Client: The target is barstar, the inhibitor of the ribonuclease barnase, from Zymobacter: MQIPIDGQQIHSFDDFFQQCATALGDEVTWCHDLDGLHELLVTGLPKATTLVWASAATSRAALGDEQYLELVDVLENAVHVQRRFGWAGAFAYQLA

The starting nanobody, numbered sequentially, is: EVQLVESGGGLVQAGGSLRLSCVASGIIGRYIPLAWYRQPPGNERDWVATIFHKYTLYADSVKGRFTVSRDNAKNTLYLQMNSLEPEDTATYYCWDDRREIWGQGTLVTVSS

Co-folded model of the target and the binder:
Amino acid sequence: MQIPIDGQQIHSFDDFFQQCATALGDEVTWCHDLDGLHELLVTGLPKATTLVWASAATSRAALGDEQYLELVDVLENAVHVQRRFGWAGAFAYQLA
Amino acid sequence: EVQLVESGGGLVQAGGSLRLSCVASGIIGRYIPLAWYRQPPGNERDWVATIFHKYTLYADSVKGRFTVSRDNAKNTLYLQMNSLEPEDTATYYCWDDRREIWGQGTLVTVSS
């Protein structure tokens, strides 16, 4: 499964969460905040998933470094937890 | 660079309680897995507990007696230890699982 992020349209956390929700569909229920995103990526995904963040540099410029790095930290820690503890299907991400 | 500093160790009688703290010198992020390990005298370090986000994991030997928690605003990891036994005597270490760094340790001695 793939979660495509159009980085040119990311100006806030809510923009990021909405694009994730669109890719996941209504059948995947999760809280649209950083805690909910982390929980979703660690335990809530129904199958192996790759998030592809296109134009991530543009998103970084729009969000600012602090918010951008906070999102990346959530993604990176979800990858680490999946690899370290061997829970449900793999999660990976790409910054393009 | 992030540094981890444990505190709260000491001498306690069997059946007693202690609360350990681990303060980070930099921003850790609430989603970083943080753990407690312990090293009994003359033995290897053993895993005790891990916390990341809302998830907590415990070694079988401490389940029901120990509780791991953290206060992200204070960059502090806690270990509440209840019903302590002499076998819990060890130096307790804080561990950042992503950065692979240790604290300096705090000694807990449980007397009979």

Consultant: All the structures and binding effects here are computed estimates, which only experiments could confirm.

Client: The first binder mutant is p.Tyr31Phe + p.Asp97Arg + p.Arg98Lys. What do those residues touch, and how does it fare?

Consultant: Tyr31, in CDR1, lies against target Leu34, Asp35, His38, Val74 and Asn77, hydrogen bonding to Asp35. In CDR3, Asp97 hydrogen bonds to target His80 and forms a salt bridge with Arg84, while Arg98 pairs with target Asp73 and hydrogen bonds to Asn77. The mutant ranks far worse than the start, with no reliable pose. Losing the tyrosine hydroxyl and placing a positive charge opposite target Arg84 are both plausible causes.

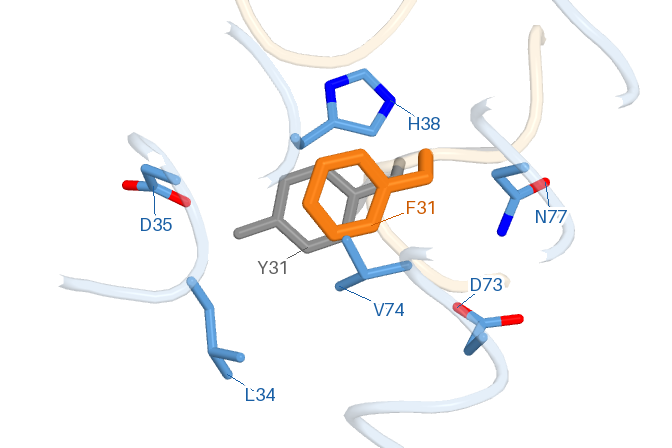
Overlay of p.Tyr31Phe on the starting pose near target Asp35 and His38, with the old side chain gray, the new one orange and target residues blue. Only one of the repeated predictions is pictured each time, with dashes for its possible hydrogen bonds; a bond that most other predictions lack is treated as absent in the text.

Client: And p.Arg30Tyr + p.Tyr31Phe + p.Asp97Pro?

Consultant: Binder Arg30 forms a salt bridge with target Asp35, the same residue Tyr31 engages, and Asp97 pairs with target Arg84. The modelled interface deteriorates sharply, and the binder's placement becomes uncertain. None of the replacements can form a salt bridge, which may explain it.

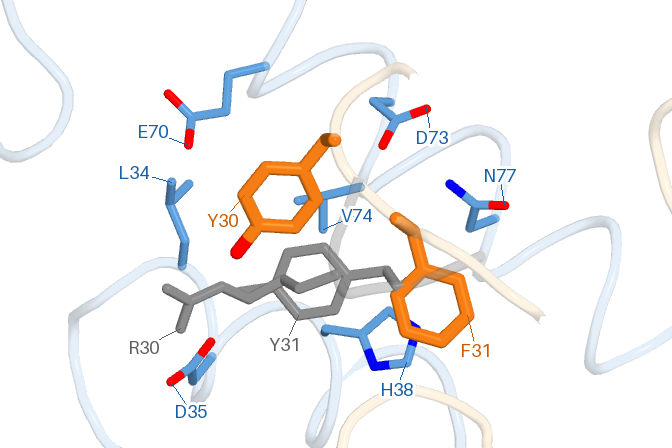
Overlay of p.Tyr31Phe and p.Arg30Tyr on the starting pose near target Asp35, Glu70 and Asp73.

Client: What about p.Tyr31Gln + p.Leu57Asn + p.Asp97Phe?

Consultant: Alongside the Tyr31 and Asp97 contacts, this alters Leu57 in CDR2, which rests on target Phe85. It is predicted to diminish binding greatly. No dependable pose emerges, perhaps because polar amides replace packing side chains while a hydrophobic ring replaces a paired charge.

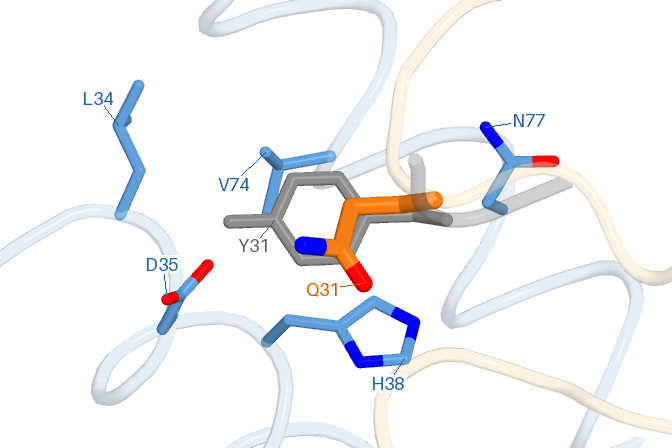
Overlay of p.Tyr31Gln on the starting pose near target Leu34, Asp35 and His38.

Client: How does p.Gly29Lys + p.Tyr31Pro + p.Ile32Phe do?

Consultant: On either side of the well-packed Tyr31, binder Gly29 grazes target Asp73, and Ile32 grazes Asp73 and Asn77. This mutant ranks much worse and has no settled pose. Proline removes the ring and restricts the backbone, so CDR1 may lose its fit.

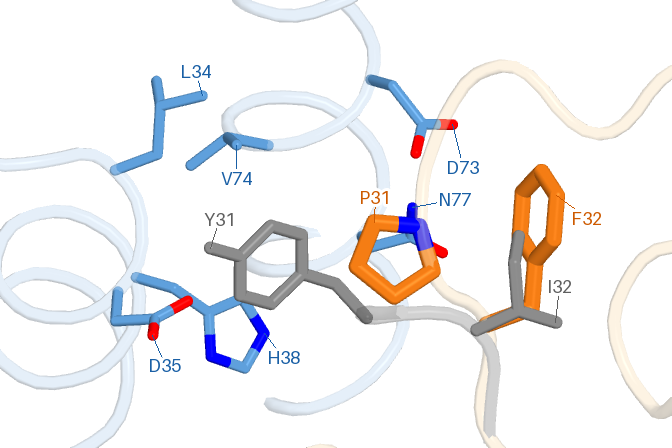
Overlay of p.Tyr31Pro and p.Ile32Phe on the starting pose near target Asp73, Val74 and Asn77.

Client: What happens with p.Thr50Ile + p.Phe52Asn + p.His53Tyr?

Consultant: In CDR2, Thr50 brushes target Phe85, Phe52 sits against target Val81, Phe85 and Trp87, and His53 against target Asp35, His38 and Glu39. The modelled interface deteriorates, leaving the pose in doubt. Asparagine seems a poor match for that hydrophobic patch, though the other mutations may contribute.

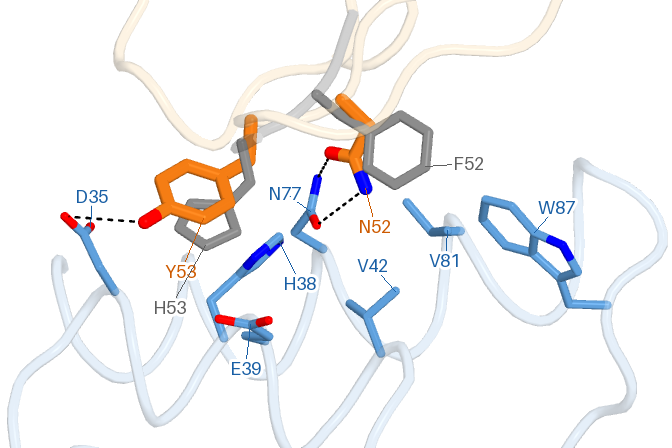
Close-up of p.Phe52Asn and p.His53Tyr with target His38, Glu39, Val81 and Trp87.

Client: And p.Tyr31Met + p.Pro33Ser?

Consultant: Binder Tyr31 packs around target His38 and Val74, and Pro33 leans on target His80. Predicted binding is greatly diminished, with no trustworthy placement. Both replacements are more flexible, and methionine cannot reproduce the hydroxyl's bonding, so the loop may be less well anchored.

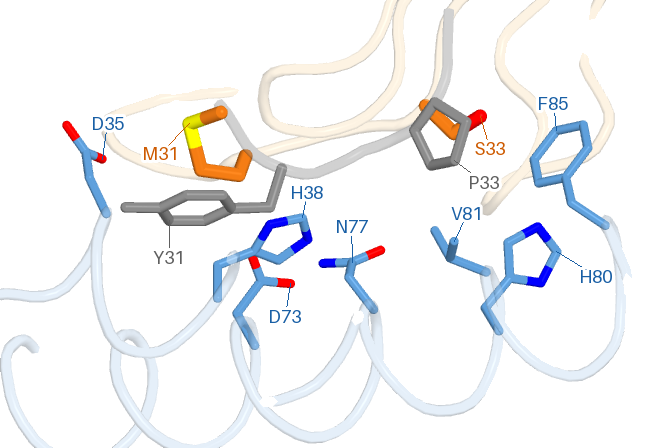
Overlay of p.Tyr31Met and p.Pro33Ser on the starting pose near target His38, Asn77 and His80.

Client: What does p.Lys54Pro + p.Asp97Tyr do?

Consultant: Binder Lys54 forms a salt bridge with target Glu39, as Asp97 does with target Arg84. The mutant ranks far worse. Its contacts cannot be read reliably, but removing complementary charges from both CDR2 and CDR3 is a likely reason.

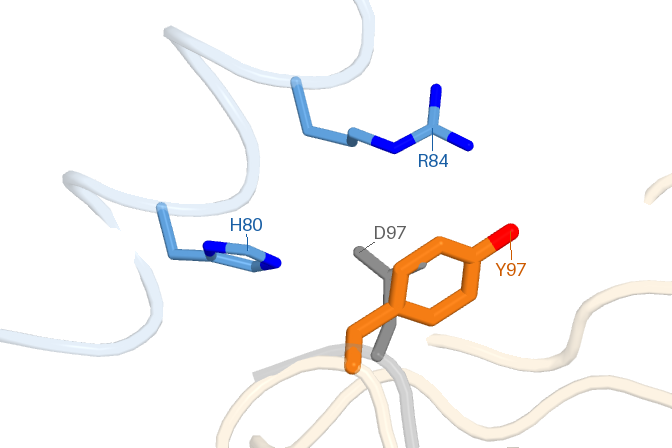
Overlay of p.Asp97Tyr on the starting pose near target His80 and Arg84.

Client: How about p.Tyr31Arg + p.Thr50Asp?

Consultant: Binder Tyr31 combines packing with hydrogen bonds to target Asp35, while Thr50 only skims target Phe85. This one ranks worse, without a convincing pose. Arginine may fit the ring's space poorly, and aspartate would bring charge near a hydrophobic surface.

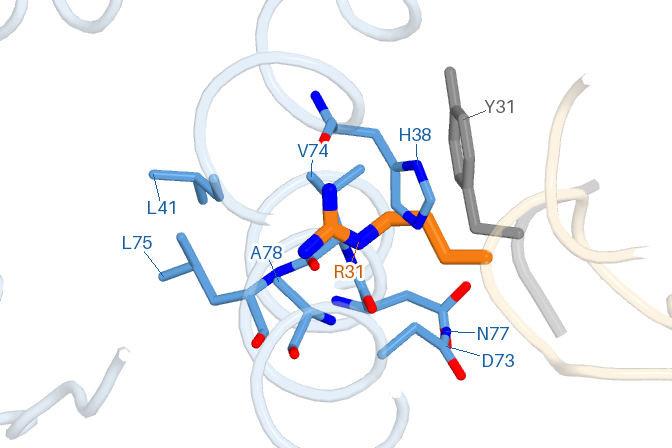
Overlay of p.Tyr31Arg on the starting pose near target His38, Asp73, Val74 and Asn77.

Client: And p.Arg30Gly + p.Ile32Tyr + p.Arg98Glu?

Consultant: Binder Arg30 and Arg98 pair with target Asp35 and Asp73 respectively, and Ile32 makes only glancing contact. The modelled interface deteriorates severely, and no clear pose remains. Glutamate could be repelled by target Asp73 and Glu76. The starting design is still the running best.

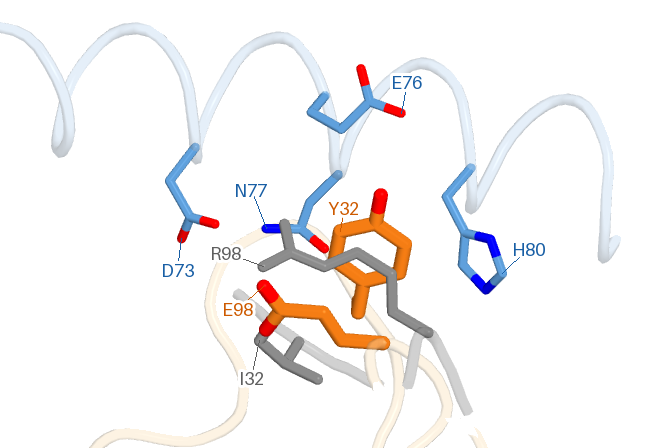
Overlay of p.Arg98Glu and p.Ile32Tyr on the starting pose near target Asp73, Glu76 and Asn77.

Client: What about p.His53Gly + p.Tyr55Phe?

Consultant: Binder His53 lies against target Asp35, His38 and Glu39. Tyr55 hydrogen bonds to target Thr43 and packs against it and Trp87. The pair is predicted to boost binding greatly and becomes the running best.

Gly53 only grazes target His38, while Phe55 now lies across His38, Glu39, Val42 and Thr43. Binder Lys54, Asp97 and Arg98 gain packing on target Asp35, Arg84 and His80 respectively, although Leu57 leaves target Phe85 and Arg98 loses its salt bridge. Removing the histidine may make room for the ring to settle against the helix, but neither mutation is tested alone.

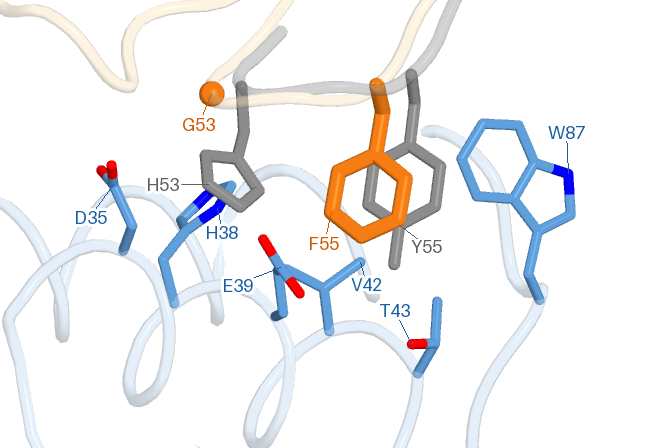
Close-up of p.Tyr55Phe and p.His53Gly with target His38, Glu39, Val42 and Thr43.

Client: On that background, how does p.Arg30Ser + p.Ile32His + p.Thr56Ile fare?

Consultant: Binder Arg30 still pairs with target Asp35, Ile32 brushes target Asn77, and Thr56 has no steady contact. The mutant ranks far worse than the running best. Ser30 and His32 make only faint contacts, and Ile56 makes no lasting one. Arg98 recovers its salt bridge to target Asp73, but Phe52 slips off target Trp87. That slip and the lost Arg30 salt bridge may outweigh the recovery.

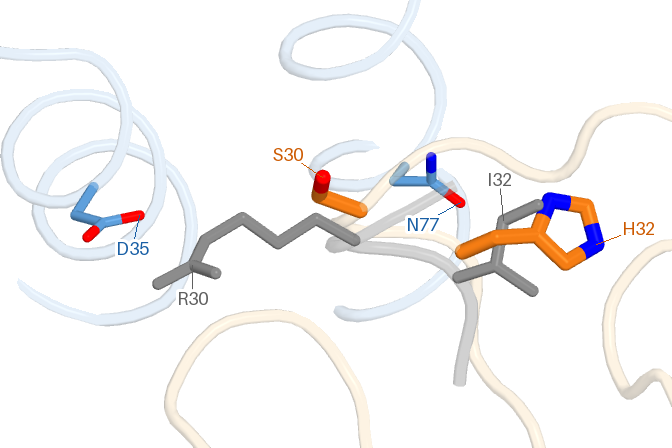
Close-up of p.Arg30Ser and p.Ile32His with target Asp35 and Asn77.

Client: And just p.Arg30Ser + p.Ile32His?

Consultant: The same contacts with target Asp35 and Asn77 are at stake, with binder Thr56 left alone. Predicted binding diminishes, though less steeply. Ser30 finds no steady partner and His32 only skims target Asn77, so little seems to replace the salt bridge, even with Leu57 back on target Phe85. The comparison suggests that p.Thr56Ile carries its own cost, perhaps indirectly.

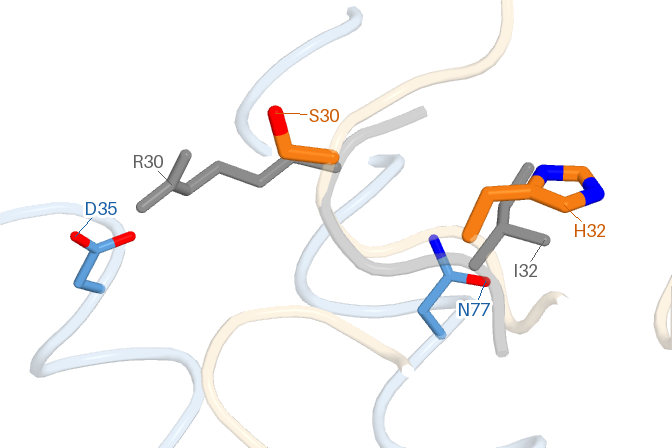
Close-up of p.Arg30Ser and p.Ile32His beside target Asp35 and Asn77.

Client: What about p.Gly29Ala + p.Arg30Ser + p.Ile32His?

Consultant: Binder Gly29 lightly touches target Asp73, next to the Arg30 and Ile32 contacts just described. The modelled interface improves, and all three mutations join the running best.

Ser30 now hydrogen bonds to target Asp35, and His32 hydrogen bonds to target Asp73 and packs against Asn77. Tyr31 gives up target Leu34 and its Asp35 bonds, instead bonding to Asp73 and, through its backbone, to Asn77. Ala29 has no steady contact, yet it is the only difference from the previous mutant. It probably restricts the loop to a shape that lets its neighbors engage.

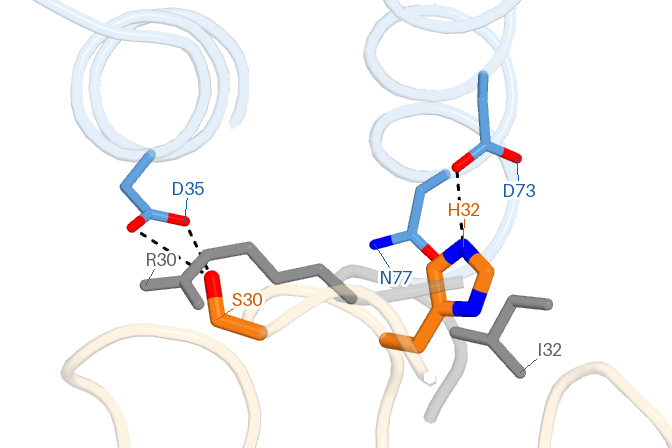
Close-up of p.Ile32His and p.Arg30Ser with target Asp35, Asp73 and Asn77.

Client: From there, what does p.Tyr31Lys + p.Pro33Val do?

Consultant: Binder Tyr31 now lies against target His38, Asp73, Val74 and Asn77, and Pro33 against target His80, Val81 and Phe85. The mutant ranks much worse, with an unreliable pose. Lysine might suit the nearby acid, but it lacks a broad ring, and valine lacks proline's backbone constraint.

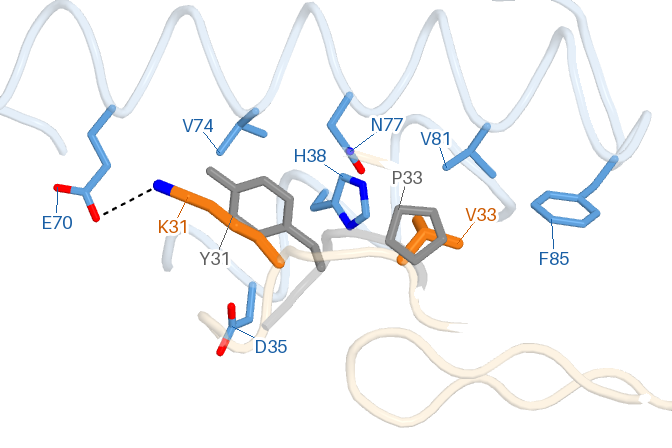
Close-up of p.Tyr31Lys and p.Pro33Val with target His38, Val74, Val81 and Phe85.

Client: And p.Tyr31Glu + p.Asp97Asn?

Consultant: Binder Tyr31 hydrogen bonds to target Asp73, while Asp97 engages target His80 and Arg84. The prediction is for greatly diminished binding, with no firm placement. Glutamate would face an acidic surface, and asparagine keeps aspartate's shape without its charge, so either could be responsible.

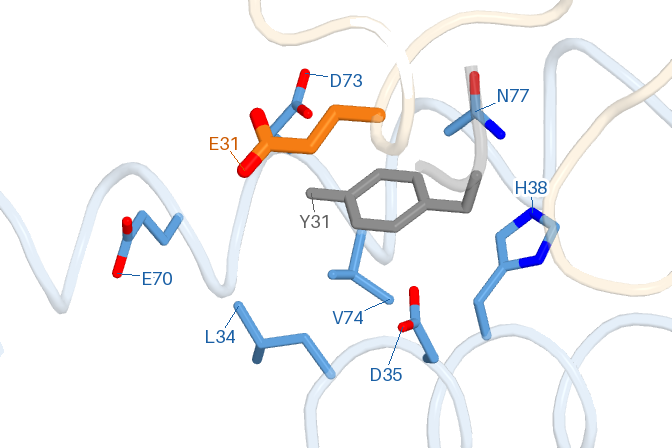
Overlay of p.Tyr31Glu on the running best's pose near target Asp35, Glu70 and Asp73.

Client: How does p.Phe55Leu + p.Leu57Ile fare?

Consultant: In the running best, Phe55 contacts target Glu39, Thr43 and Trp87, and Leu57 contacts target Phe85 and Trp87. This mutant ranks worse. Leu55 loses Glu39 and Ile57 loses Trp87, while binder Lys54 loses its salt bridge and Asp97 its packing on target Arg84. Side-chain shape appears to matter here as well as hydrophobicity.

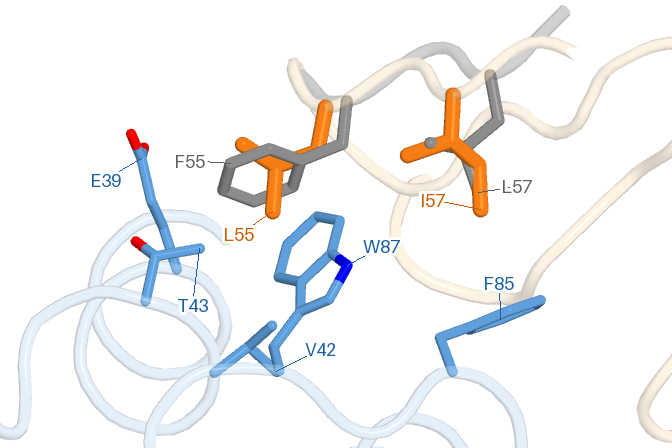
Close-up of p.Phe55Leu and p.Leu57Ile with target Glu39, Thr43, Phe85 and Trp87.

Client: What about p.Phe52Leu + p.Arg98Gln?

Consultant: Binder Phe52 nestles among target His38, Val81, Phe85 and Trp87. Arg98 pairs with target Asp73, hydrogen bonds to Asn77 and rests on His80. The modelled interface deteriorates badly, and the pose becomes doubtful. Leucine may underfill the aromatic patch, and glutamine cannot keep the salt bridge.

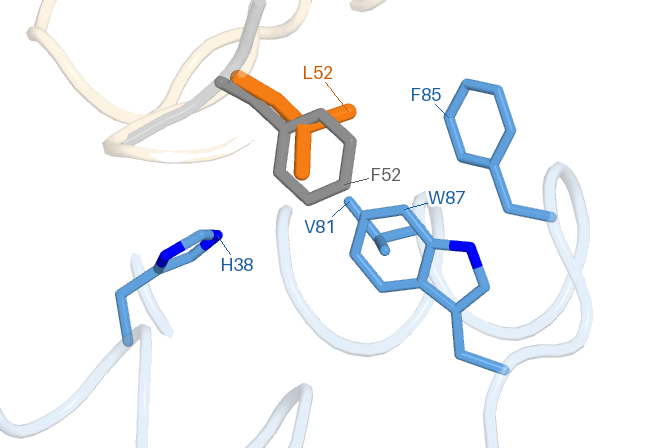
Close-up of p.Phe52Leu with target His38, Val81, Phe85 and Trp87.

Client: And p.Pro33Asp + p.Leu57Ile?

Consultant: Binder Pro33 and Leu57 both touch target Phe85, with Pro33 also against His80 and Val81, and Leu57 against Trp87. The mutant ranks far worse and yields no credible pose. The earlier Ile57 mutant keeps its pose, which casts suspicion on aspartate's charge against a largely nonpolar surface.

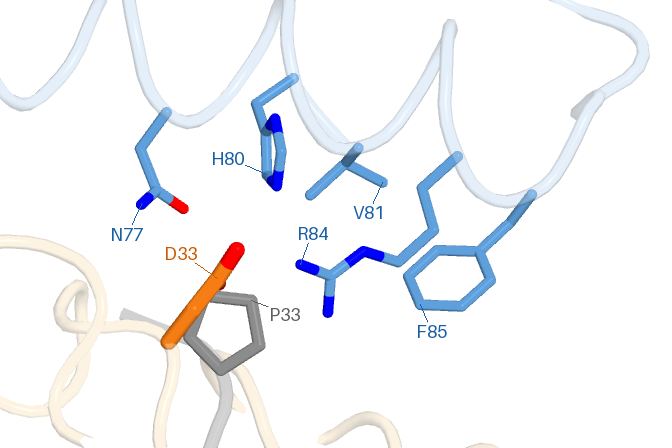
Close-up of p.Pro33Asp with target His80, Val81 and Phe85.

Client: Which design is best overall?

Consultant: The one carrying p.Gly29Ala + p.Arg30Ser + p.Ile32His + p.His53Gly + p.Tyr55Phe. It ranks far better than the start, and its interface is predicted with confidence.

Its sequence is: EVQLVESGGGLVQAGGSLRLSCVASGIIASYHPLAWYRQPPGNERDWVATIFGKFTLYADSVKGRFTVSRDNAKNTLYLQMNSLEPEDTATYYCWDDRREIWGQGTLVTVSS

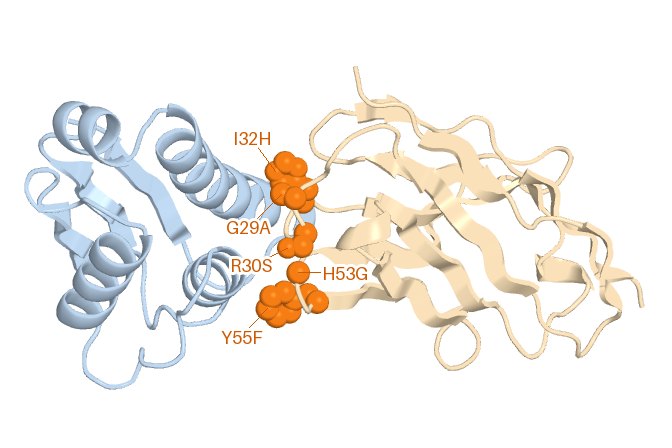
The whole final complex, with the target pale blue, the binder pale orange and the side chains that differ from the start as orange spheres.

Client: So what does this target want from a binder?

Consultant: The predictions favor hydrophobic packing around target Val81, Phe85 and Trp87, supplied by binder Pro33, Phe52 and Leu57. Next to these, they favor Phe55 against target Glu39 and Thr43, combined with glycine at binder position 53.

In CDR1, they favor Tyr31 against target His38, Val74 and Asn77, with hydrogen bonds from Tyr31 and His32 to target Asp73 and from Ser30 to target Asp35. The serine and histidine help only when Ala29 accompanies them. Complementary charges complete the interface: binder Lys54 with target Glu39, Asp97 with target Arg84, and Arg98 with target Asp73.

The predictions argue against replacing Tyr31 or Pro33, shrinking the CDR2 phenylalanines, putting polar groups on the hydrophobic patch, or neutralizing or reversing those paired charges. Because every mutant combines mutations, the evidence is firmer for these patterns than for any single position.